# Reading an Interface One Replacement at a Time: A Small Binder on a Flavin-Enzyme-Like Domain

The target is a pyridoxamine 5'-phosphate oxidase N-terminal domain-containing protein from Spirochaetota. Proteins of this family often bind a flavin cofactor.

Target sequence: MDKYAVLNEVRSLIDEVKFGVLATVDADGYPHQRWMSPVLLPRFPGSLFCVTSEKFGKIAQLEKNPQVSWIFQSMGLDRVATVQGRVEIVRDPMLAAEVQEAIGPRLRVFWKYAEDPSKLVVLETTIEEYQFFAPLKSINEYVKAKAVSYES

The binder is a 68-residue helical minibinder. The variants below were made from it one after another, each built on the best design so far, which I'll call the working design.

Starting binder sequence: QALQLRKEIFDLAESDEAQDVLFNDAEARDIYMRAYDSLEDPDSPAPTYEELRRLRDMLREAIRRAQQ

Computed backbone of the complex, before any changes:
Amino acid sequence: MDKYAVLNEVRSLIDEVKFGVLATVDADGYPHQRWMSPVLLPRFPGSLFCVTSEKFGKIAQLEKNPQVSWIFQSMGLDRVATVQGRVEIVRDPMLAAEVQEAIGPRLRVFWKYAEDPSKLVVLETTIEEYQFFAPLKSINEYVKAKAVSYES
Amino acid sequence: QALQLRKEIFDLAESDEAQDVLFNDAEARDIYMRAYDSLEDPDSPAPTYEELRRLRDMLREAIRRAQQ
Repeated sequence: MDKYAVLNEVRSLIDEVKFGVLATVDADGYPHQRWMSPVLLPRFPGSLFCVTSEKFGKIAQLEKNPQVSWIFQSMGLDRVATVQGRVEIVRDPMLAAEVQEAIGPRLRVFWKYAEDPSKLVVLETTIEEYQFFAPLKSINEYVKAKAVSYES
Repeated sequence: QALQLRKEIFDLAESDEAQDVLFNDAEARDIYMRAYDSLEDPDSPAPTYEELRRLRDMLREAIRRAQQ
């Protein structure tokens, strides 16, 4: 499977499942995980975006340890994608609005009824490596993001 | 199960009819927001299974009525 086909399978699965698990590391080196609802934006093809609140503990973790892993799984576990990269916490209202619109209706009530909307921030994961795993089709592929960038 | 029930609720919430429920019913909204907050933050209190079932049924009914 070529690197662009792997990339498309990862992107398709993310769009299909809409939720993934974000793994972060605290100051003591312990991993933490939680579900997040990230999206892909066409004008930033190497990045994965979500919106979260500064009130959650993952923010302090990401400020100290920006390296992360994401996992996305289909309901039957027949397709799995992982993404490794680094997170930047972006405080840009225009980007936040773009991400919120791309996430769509399922989190719209969160934006309206957030306890403190000024605490909503964007997490941009700059992707360094993709993996796509579909064992029933004998697929297990890894792609470095740098290799994709050089094929434009 | 509880994960599958949450997934269904989030999928139902993609519709305009479900959004109308969430915007107009504070109890439904509270359950929904806790369902999401507890995914992002394991220390946040989660809705009970019965609360989730009640919400799912409310959203299904709103969508069903709109189809008639």

Nothing here was made or tested in a laboratory: the structures come from computation, and so does every statement about binding.

## The site on the target

The site mixes greasy and charged surface. Aromatic residues stand out: F19 and F56 in loops, W35 in a strand, F110 and Y113 in a helix. Around them sit positive charges, including K58 and R106, and a polar strand residue, T52. The starting binder covers this surface with its first three helices. Helix 3 runs across the middle, and helices 1 and 2 flank it.

## Helix 3 across the aromatic patch

The first variant carried two replacements in helix 3, M33→N and L39→M. In the working design, M33 packed against the target's F110 and Y113. L39 lay on the target's F19 and W35, and its backbone hydrogen-bonded to the backbone of W35.

Note: this pair is expected to weaken the complex with the target, and the working design stayed as it was. M39 kept all of L39's contacts, backbone bond included. N33 held on to F110 but lost Y113, and the binder's Y36 lost F19. A likely reason is that asparagine's polar side chain suits an aromatic surface less well than methionine's, though the two replacements were never separated.

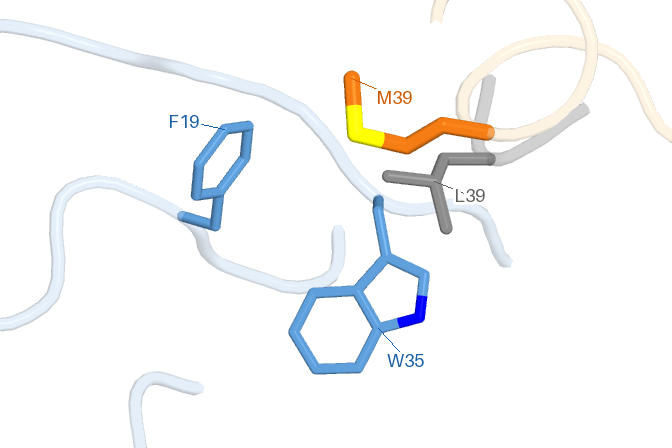
Close-up of L39→M beside the target's F19 and W35, with the old side chain in gray, the new one in orange and the target's residues in blue. Throughout, dashed lines are the polar contacts of just the one model drawn; the description keeps to bonds found in a majority of the models.

Next came A13→E in helix 1 together with Y32→W in helix 3. A13 made only slight contact with the target's P105. Y32 did more: it packed against R106 and V109, and its side chain hydrogen-bonded to the backbone of R106.

These two, when placed in the working design, were predicted to shift binding to the target unfavorably, and by a wide margin. They were not kept. The model gave no trustworthy placement for the new side chains, so there are no new contacts to read. Tryptophan lacks tyrosine's hydroxyl group, which may have cost the bond to R106, but A13→E could be equally to blame.

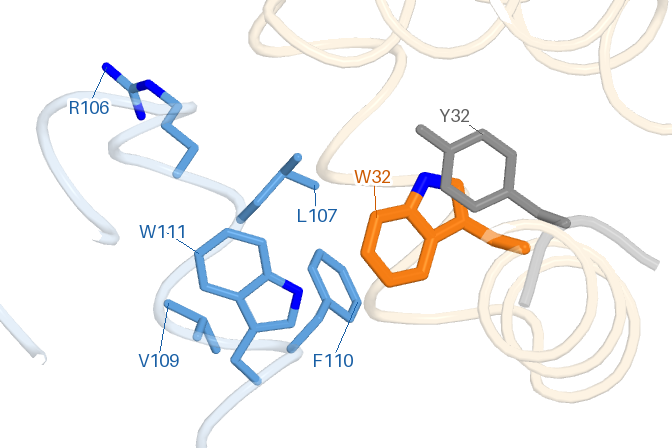
Close-up of Y32→W near the target's R106, V109 and F110.

The third variant joined M33→F with E40→P, both in helix 3. M33 still sat on the target's F110 and Y113. E40 was one of the busiest residues in the interface: it packed on the target's M36 and F56, hydrogen-bonded to T52 and formed a salt bridge with K58.

Let's talk about M33→F and E40→P. Together they are predicted to hurt binding to the target, so the working design did not change. F33 kept both aromatic contacts and added V109. P40 touched nothing steadily, the binder shifted, and L39 lost its backbone bond to W35. Helix 1 gained some contacts with W35, F19 and M75. Proline can offer neither the charge nor the hydrogen bonding of glutamate, which is a plausible reason for the loss.

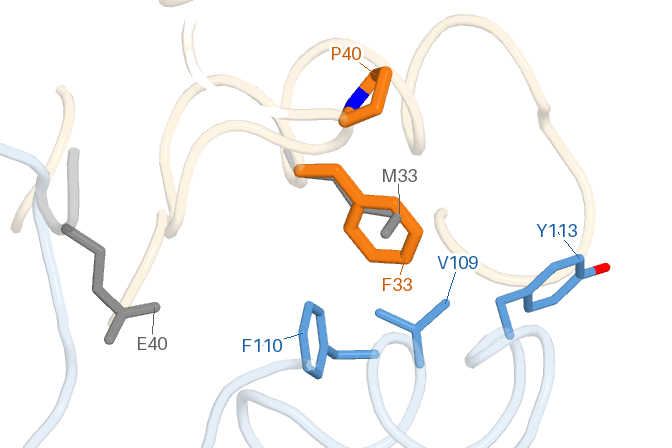
Close-up of M33→F and E40→P, with the target's V109, F110 and Y113 drawn.

## The R106 loop and the T52 strand

Attention then moved to the charged rim, with E14→R in helix 1 and Y32→V in helix 3. E14 formed a salt bridge with the target's R106, the same residue whose backbone Y32 was holding.

The variant with E14→R and Y32→V should bind the target far less tightly than the working design, according to the predictions, and it was dropped. No dependable placement came out of the modelling for either new residue. Arginine at 14 would set a positive charge near the positive R106, where the two would be expected to repel. Valine at 32 also removes a hydrogen-bonding group, so the blame can't be divided.

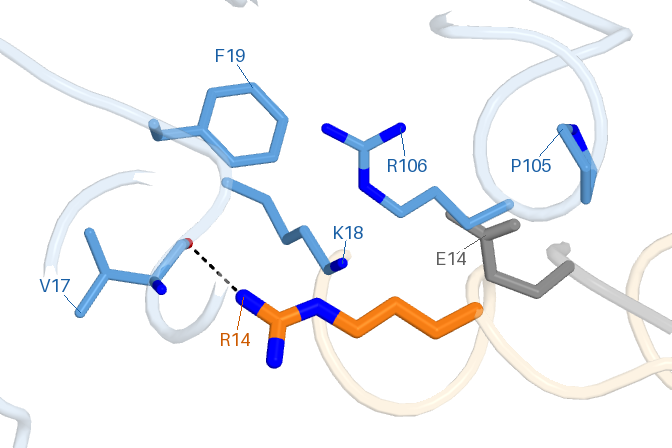
Close-up of E14→R near the target's R106 and P105.

A triple variant followed: E14→Q in helix 1, L22→M in helix 2 and E40→Y in helix 3. E14 still paired with the target's R106, and L22 made light contact with V109. E40 still held T52 and K58 while resting on M36 and F56.

Note: this trio is expected to weaken the complex with the target severely, and the working design carried on without it. Again the model offered no reliable contacts for the new residues. Two acids facing positively charged target residues had been swapped for uncharged side chains, and losing both salt bridges is a reasonable suspect. The variant can't say which loss mattered more.

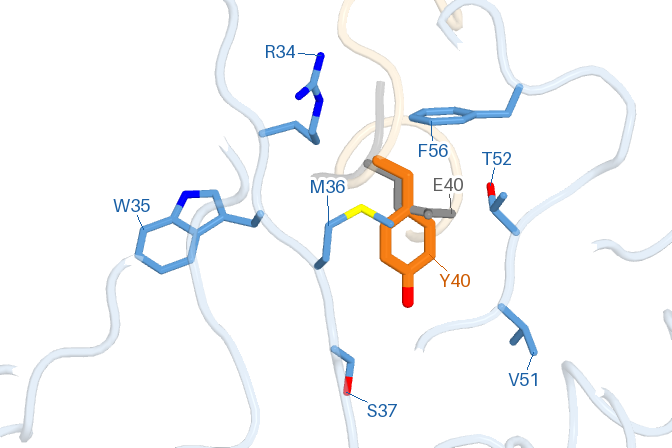
Close-up of E40→Y near the target's M36, T52 and F56.

Two helix 1 replacements came next, K7→V and A13→Y. Both old residues were marginal: K7 only grazed the target's V17, and A13 only grazed P105.

K7→V and A13→Y, when placed in the working design, were predicted to shift binding to the target unfavorably, again by a large amount, and neither was carried forward. With no trustworthy placement, the cause stays uncertain. One possibility is size: tyrosine is far bulkier than alanine, and there may be little room for it beside P105.

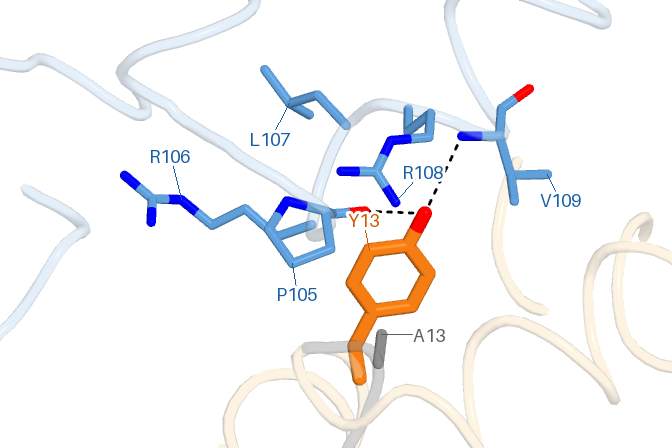
Close-up of A13→Y near the target's P105 and R106.

The next variant was a single replacement, E40→S, so it tested that position alone. E40 was still packing on the target's M36 and F56, hydrogen-bonding to T52 and pairing with K58.

Let's talk about E40→S. It is predicted to hurt binding to the target badly, and E40 stayed in the working design. The new serine had no dependable modelled contacts. Serine is shorter than glutamate and carries no charge, so it can't replace the salt bridge to K58. That is the likeliest reading, and here no second replacement clouds it.

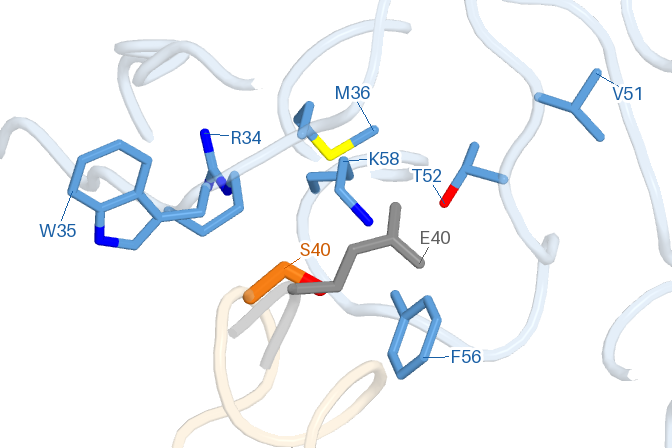
Close-up of E40→S near the target's T52, F56 and K58.

## The F19 and W35 face

Another single replacement, L39→V, returned to the center of helix 3. L39 packed on the target's F19 and W35 and shared a backbone-to-backbone hydrogen bond with W35.

The L39→V variant should bind the target less tightly than the working design, by the model's estimate, and leucine was retained. The modelling gave no firm picture of what V39 touched. Valine is greasy like leucine but smaller, so it probably covers less of the two aromatic rings.

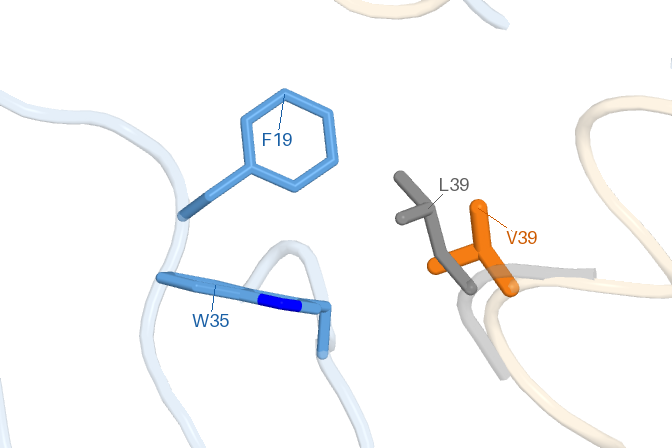
Close-up of L39→V beside the target's F19 and W35.

Then two methionines went into helix 3 together, R29→M and D37→M. R29 packed against the target's Y113, and D37 lay against F110.

Note: R29→M with D37→M is expected to weaken the complex with the target, so both old residues stayed. The binder settled into a different position in this model, with M29 on the target's F19 and W35 and M37 on K18 and F19. Those are real hydrophobic contacts, so the contact list alone does not explain the loss.

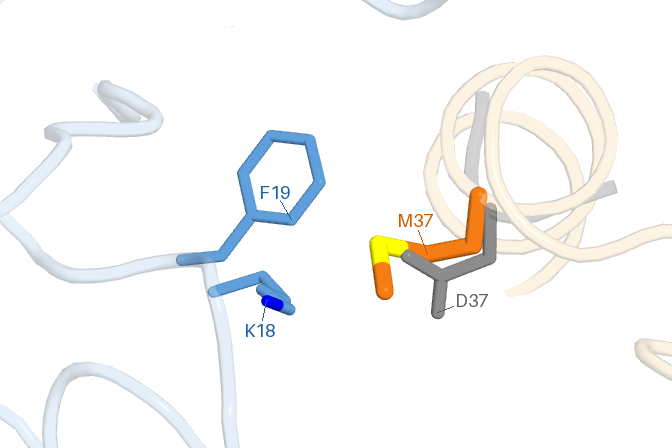
Close-up of D37→M near the target's K18 and F19.

A single replacement in helix 1 followed, K7→F. The lysine there was still doing little, with only a light touch on the target's V17.

K7→F, when placed in the working design, was predicted to shift binding to the target favorably. It was kept, and F7 became part of the working design. The new phenylalanine packed on the target's F19 and W35, joining the surface that L39 already covered. An aromatic side chain is a natural partner for two aromatic neighbors, which probably accounts for the gain.

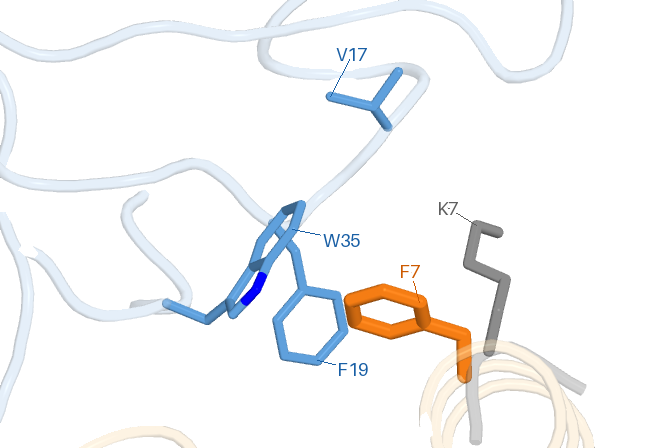
Close-up of K7→F near the target's V17, F19 and W35.

## From the F110 helix to the F56 loop

M33→I in helix 3 was paired with S44→M in the loop that follows. M33 was now packing on the target's V109, F110 and Y113, while S44 just brushed F56.

Let's talk about M33→I and S44→M. As a pair they are not predicted to change binding to the target, and they were not adopted. I33 stayed on V109 and F110 but exchanged Y113 for A114. M44 made only faint contact with K55 and F56. Isoleucine is about as greasy as methionine, which fits a result this flat.

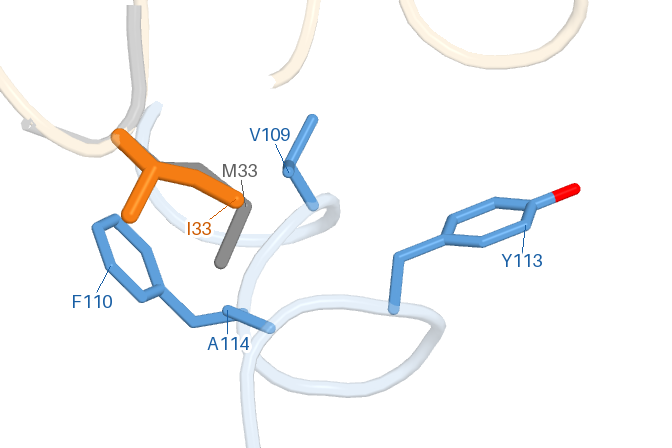
Close-up of M33→I near the target's V109, F110, Y113 and A114.

Three charged positions changed next: E14→K in helix 1, with D37→E and E40→K in helix 3. E14 paired with the target's R106, and D37 now packed on F56. E40 paired with K58, hydrogen-bonded to T52 and packed on M36, F56 and K58.

The variant with E14→K, D37→E and E40→K should bind the target much less tightly than the working design, the predictions say, and all three were discarded. No reliable contacts could be read from the model. Two of the replacements put lysine where an acid had faced a positively charged target residue, so repulsion is the likely trouble. D37→E kept its charge, and its own effect can't be read from this group.

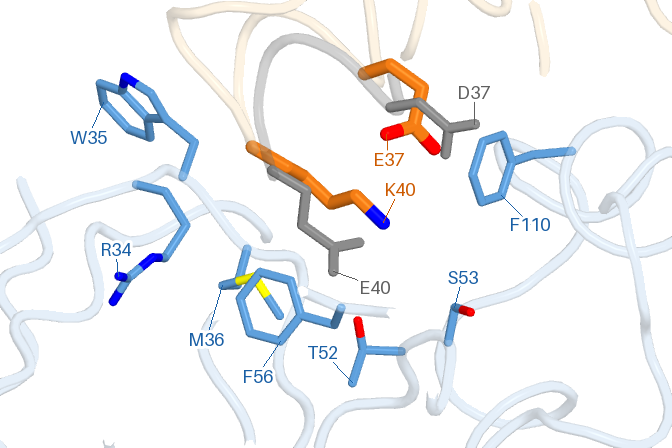
Close-up of D37→E and E40→K near the target's M36, T52 and F56.

D37→E then appeared again, this time with D41→E in the loop after helix 3. Both aspartates packed on the target's F56.

Note: this pair is expected to strengthen the complex with the target, and both glutamates entered the working design. E37 and E41 each stayed on F56, and the side chain of E41 also hydrogen-bonded to the backbone of G57. Nearby, the binder's E40 gained packing on T52. Glutamate keeps aspartate's charge on a slightly longer arm, which may have helped, but the pair doesn't show which position mattered.

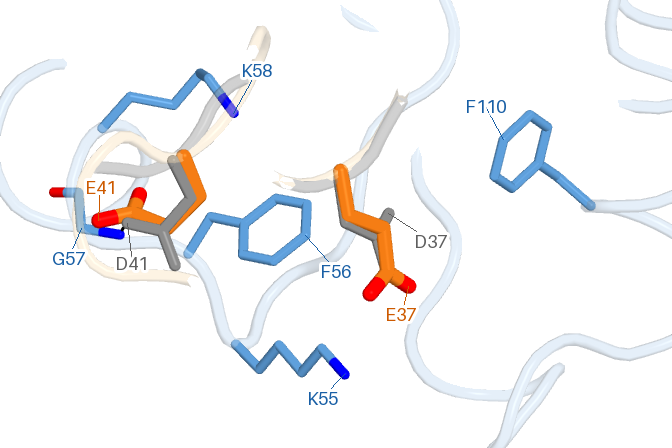
Close-up of D37→E and D41→E near the target's F56 and G57.

## Helix 1 at W35 and the loop at G57

The next variant reversed an earlier step with F7→K in helix 1. F7 was packing on the target's F19 and W35.

F7→K, when placed in the working design, was predicted to shift binding to the target unfavorably, so phenylalanine stayed. K7 left both aromatic residues and rested on the target's M75 instead. A charged lysine is a weaker match for that aromatic pair, the same inference that K7→F suggested from the other direction.

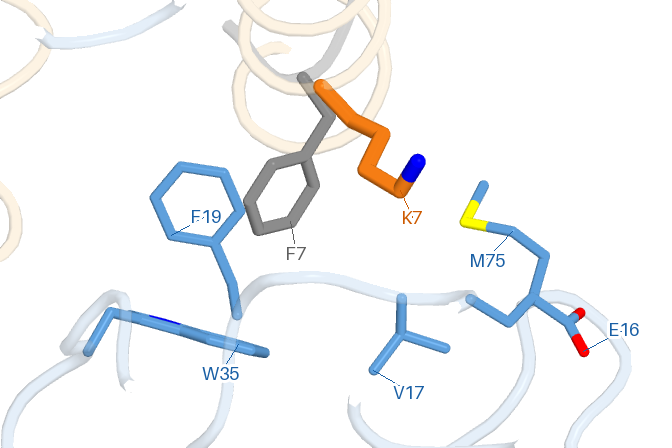
Close-up of F7→K near the target's F19, W35 and M75.

In the loop, E41→M was tried alone. E41 packed on the target's F56 and hydrogen-bonded to the backbone of G57.

Let's talk about E41→M. It is predicted to hurt binding to the target, and the glutamate was retained. M41 still packed on F56 but lost the bond to G57. Farther away, F23 lost R108 and V109, and E40 lost its packing on T52, while L39 gained contact with F19. Methionine is greasy enough for F56, so the missing acid group is the likelier problem.

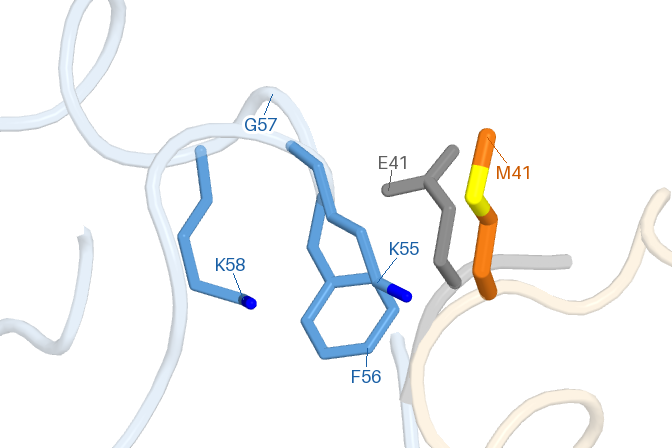
Close-up of E41→M near the target's F56 and G57.

The same loop position changed again in E41→D, alongside Q1→S at the start of the chain. E41 had the contacts just described, and Q1 had no steady contact with the target.

The variant with Q1→S and E41→D should bind the target more tightly than the working design, as modelled, and both replacements were carried forward. D41 kept its packing on F56 but gave up the bond to G57, and S1 touched nothing steadily. The listed contacts therefore don't explain the gain. They do show that the G57 bond was not needed for it.

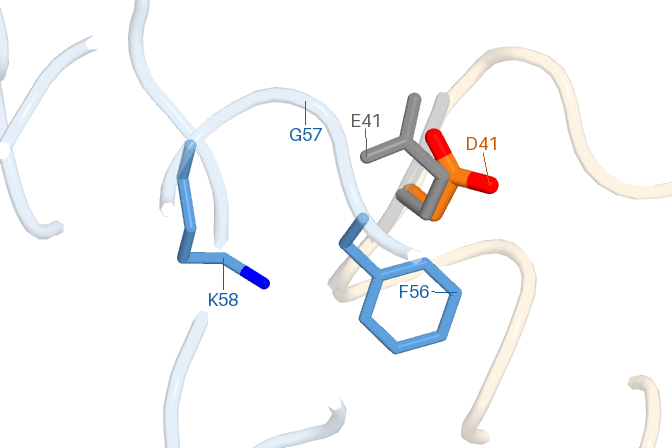
Close-up of E41→D near the target's F56 and G57.

## The outer turns of helix 1 and the center of helix 3

Three replacements followed: L3→I and R6→H in helix 1, and D16→E in helix 2. Only L3 touched the target steadily, packing on W35.

Note: L3→I, R6→H and D16→E are together expected to strengthen the complex with the target, and all three joined the working design. I3 stayed on W35, while H6 and E16 made no steady contact. Other binder residues rearranged. F10 gained L107, Y32's side chain added a hydrogen bond to the backbone of F110, and Q19 gave up P105 to hydrogen-bond with R108. F23 lost R108. Nothing here shows which replacement was responsible.

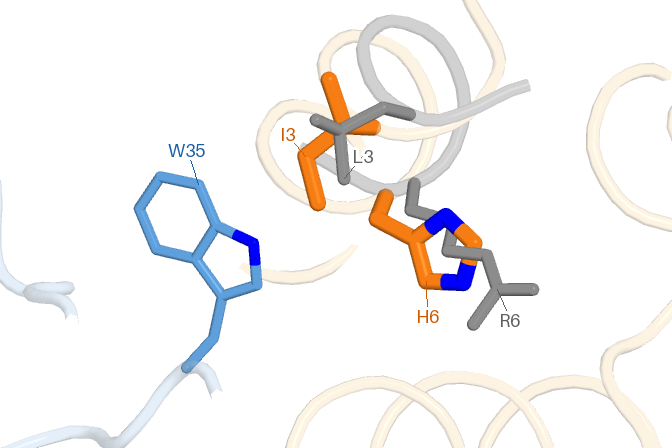
Close-up of L3→I and R6→H near the target's W35.

The last variant changed three helix 3 residues, Y36→F, L39→D and E40→G. Y36 packed on the target's F19, L107 and F110. L39 covered F19 and W35 and kept its backbone bond to W35. E40 held T52 and K58 and packed on M36, T52, F56 and K58.

This trio, when placed in the working design, was predicted to shift binding to the target unfavorably, and very strongly, so none of it was kept. The binder shifted. F36 traded L107 for W35, D39 left the aromatic residues for a salt bridge with the target's R34, and G40 touched nothing steadily. Glycine has no side chain to do glutamate's work, which probably accounts for part of the damage.

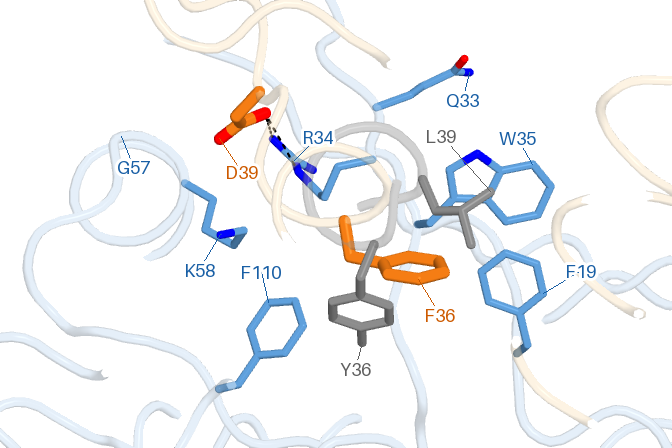
Close-up of Y36→F and L39→D near the target's F19, R34, W35 and F110.

## The finished complex

The best design overall was the one that took in L3→I, R6→H and D16→E. It is predicted to bind far better than the starting binder. It differs from the start by those three replacements plus Q1→S, K7→F and D37→E. Position 41 went to glutamate and came back to aspartate.

Final binder sequence: SAIQLHFEIFDLAESEEAQDVLFNDAEARDIYMRAYESLEDPDSPAPTYEELRRLRDMLREAIRRAQQ

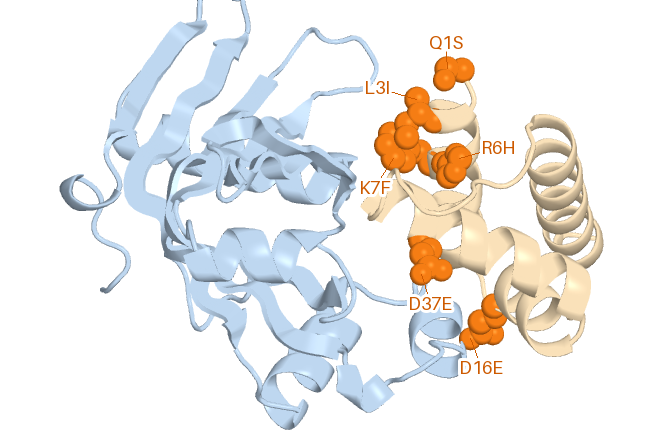
The whole final complex, with the target in pale blue, the binder in pale orange and the side chains that differ from the start shown as orange spheres.

## What this target wants from a binder

The predictions favor a greasy, partly aromatic face against the target's F19 and W35. Binder position 7 gives the clearest lesson: phenylalanine was favored over lysine in both directions. Position 39 favors leucine. Valine alone was predicted to be worse, and methionine and aspartate appeared only in losing groups.

Position 40 needs glutamate, which meets the target's T52 and K58. Serine alone was predicted to be much worse, and proline, tyrosine, lysine and glycine all sat in losing groups. Position 14 probably wants glutamate too, facing R106, though arginine, glutamine and lysine were tried there only alongside other changes.

Position 32 seems to want tyrosine, whose side chain reaches the backbone of R106, but tryptophan and valine were likewise never tested alone. Position 33, over F110 and Y113, appears content with methionine or isoleucine. Asparagine and phenylalanine came in losing pairs. At position 41 an acid is favored over methionine, while the choice between aspartate and glutamate remains open. Position 37 accepted glutamate in a winning pair.

What to avoid, by the same predictions, is placing positive charge opposite R106 or K58, trimming the side chain at 40, or shrinking the one at 39. Large residues at position 13 look risky, since glutamate and tyrosine there both came with large predicted losses, each beside another change. New hydrophobic contacts are no guarantee either: the paired methionines at 29 and 37 found some, and the complex was still predicted to be weaker.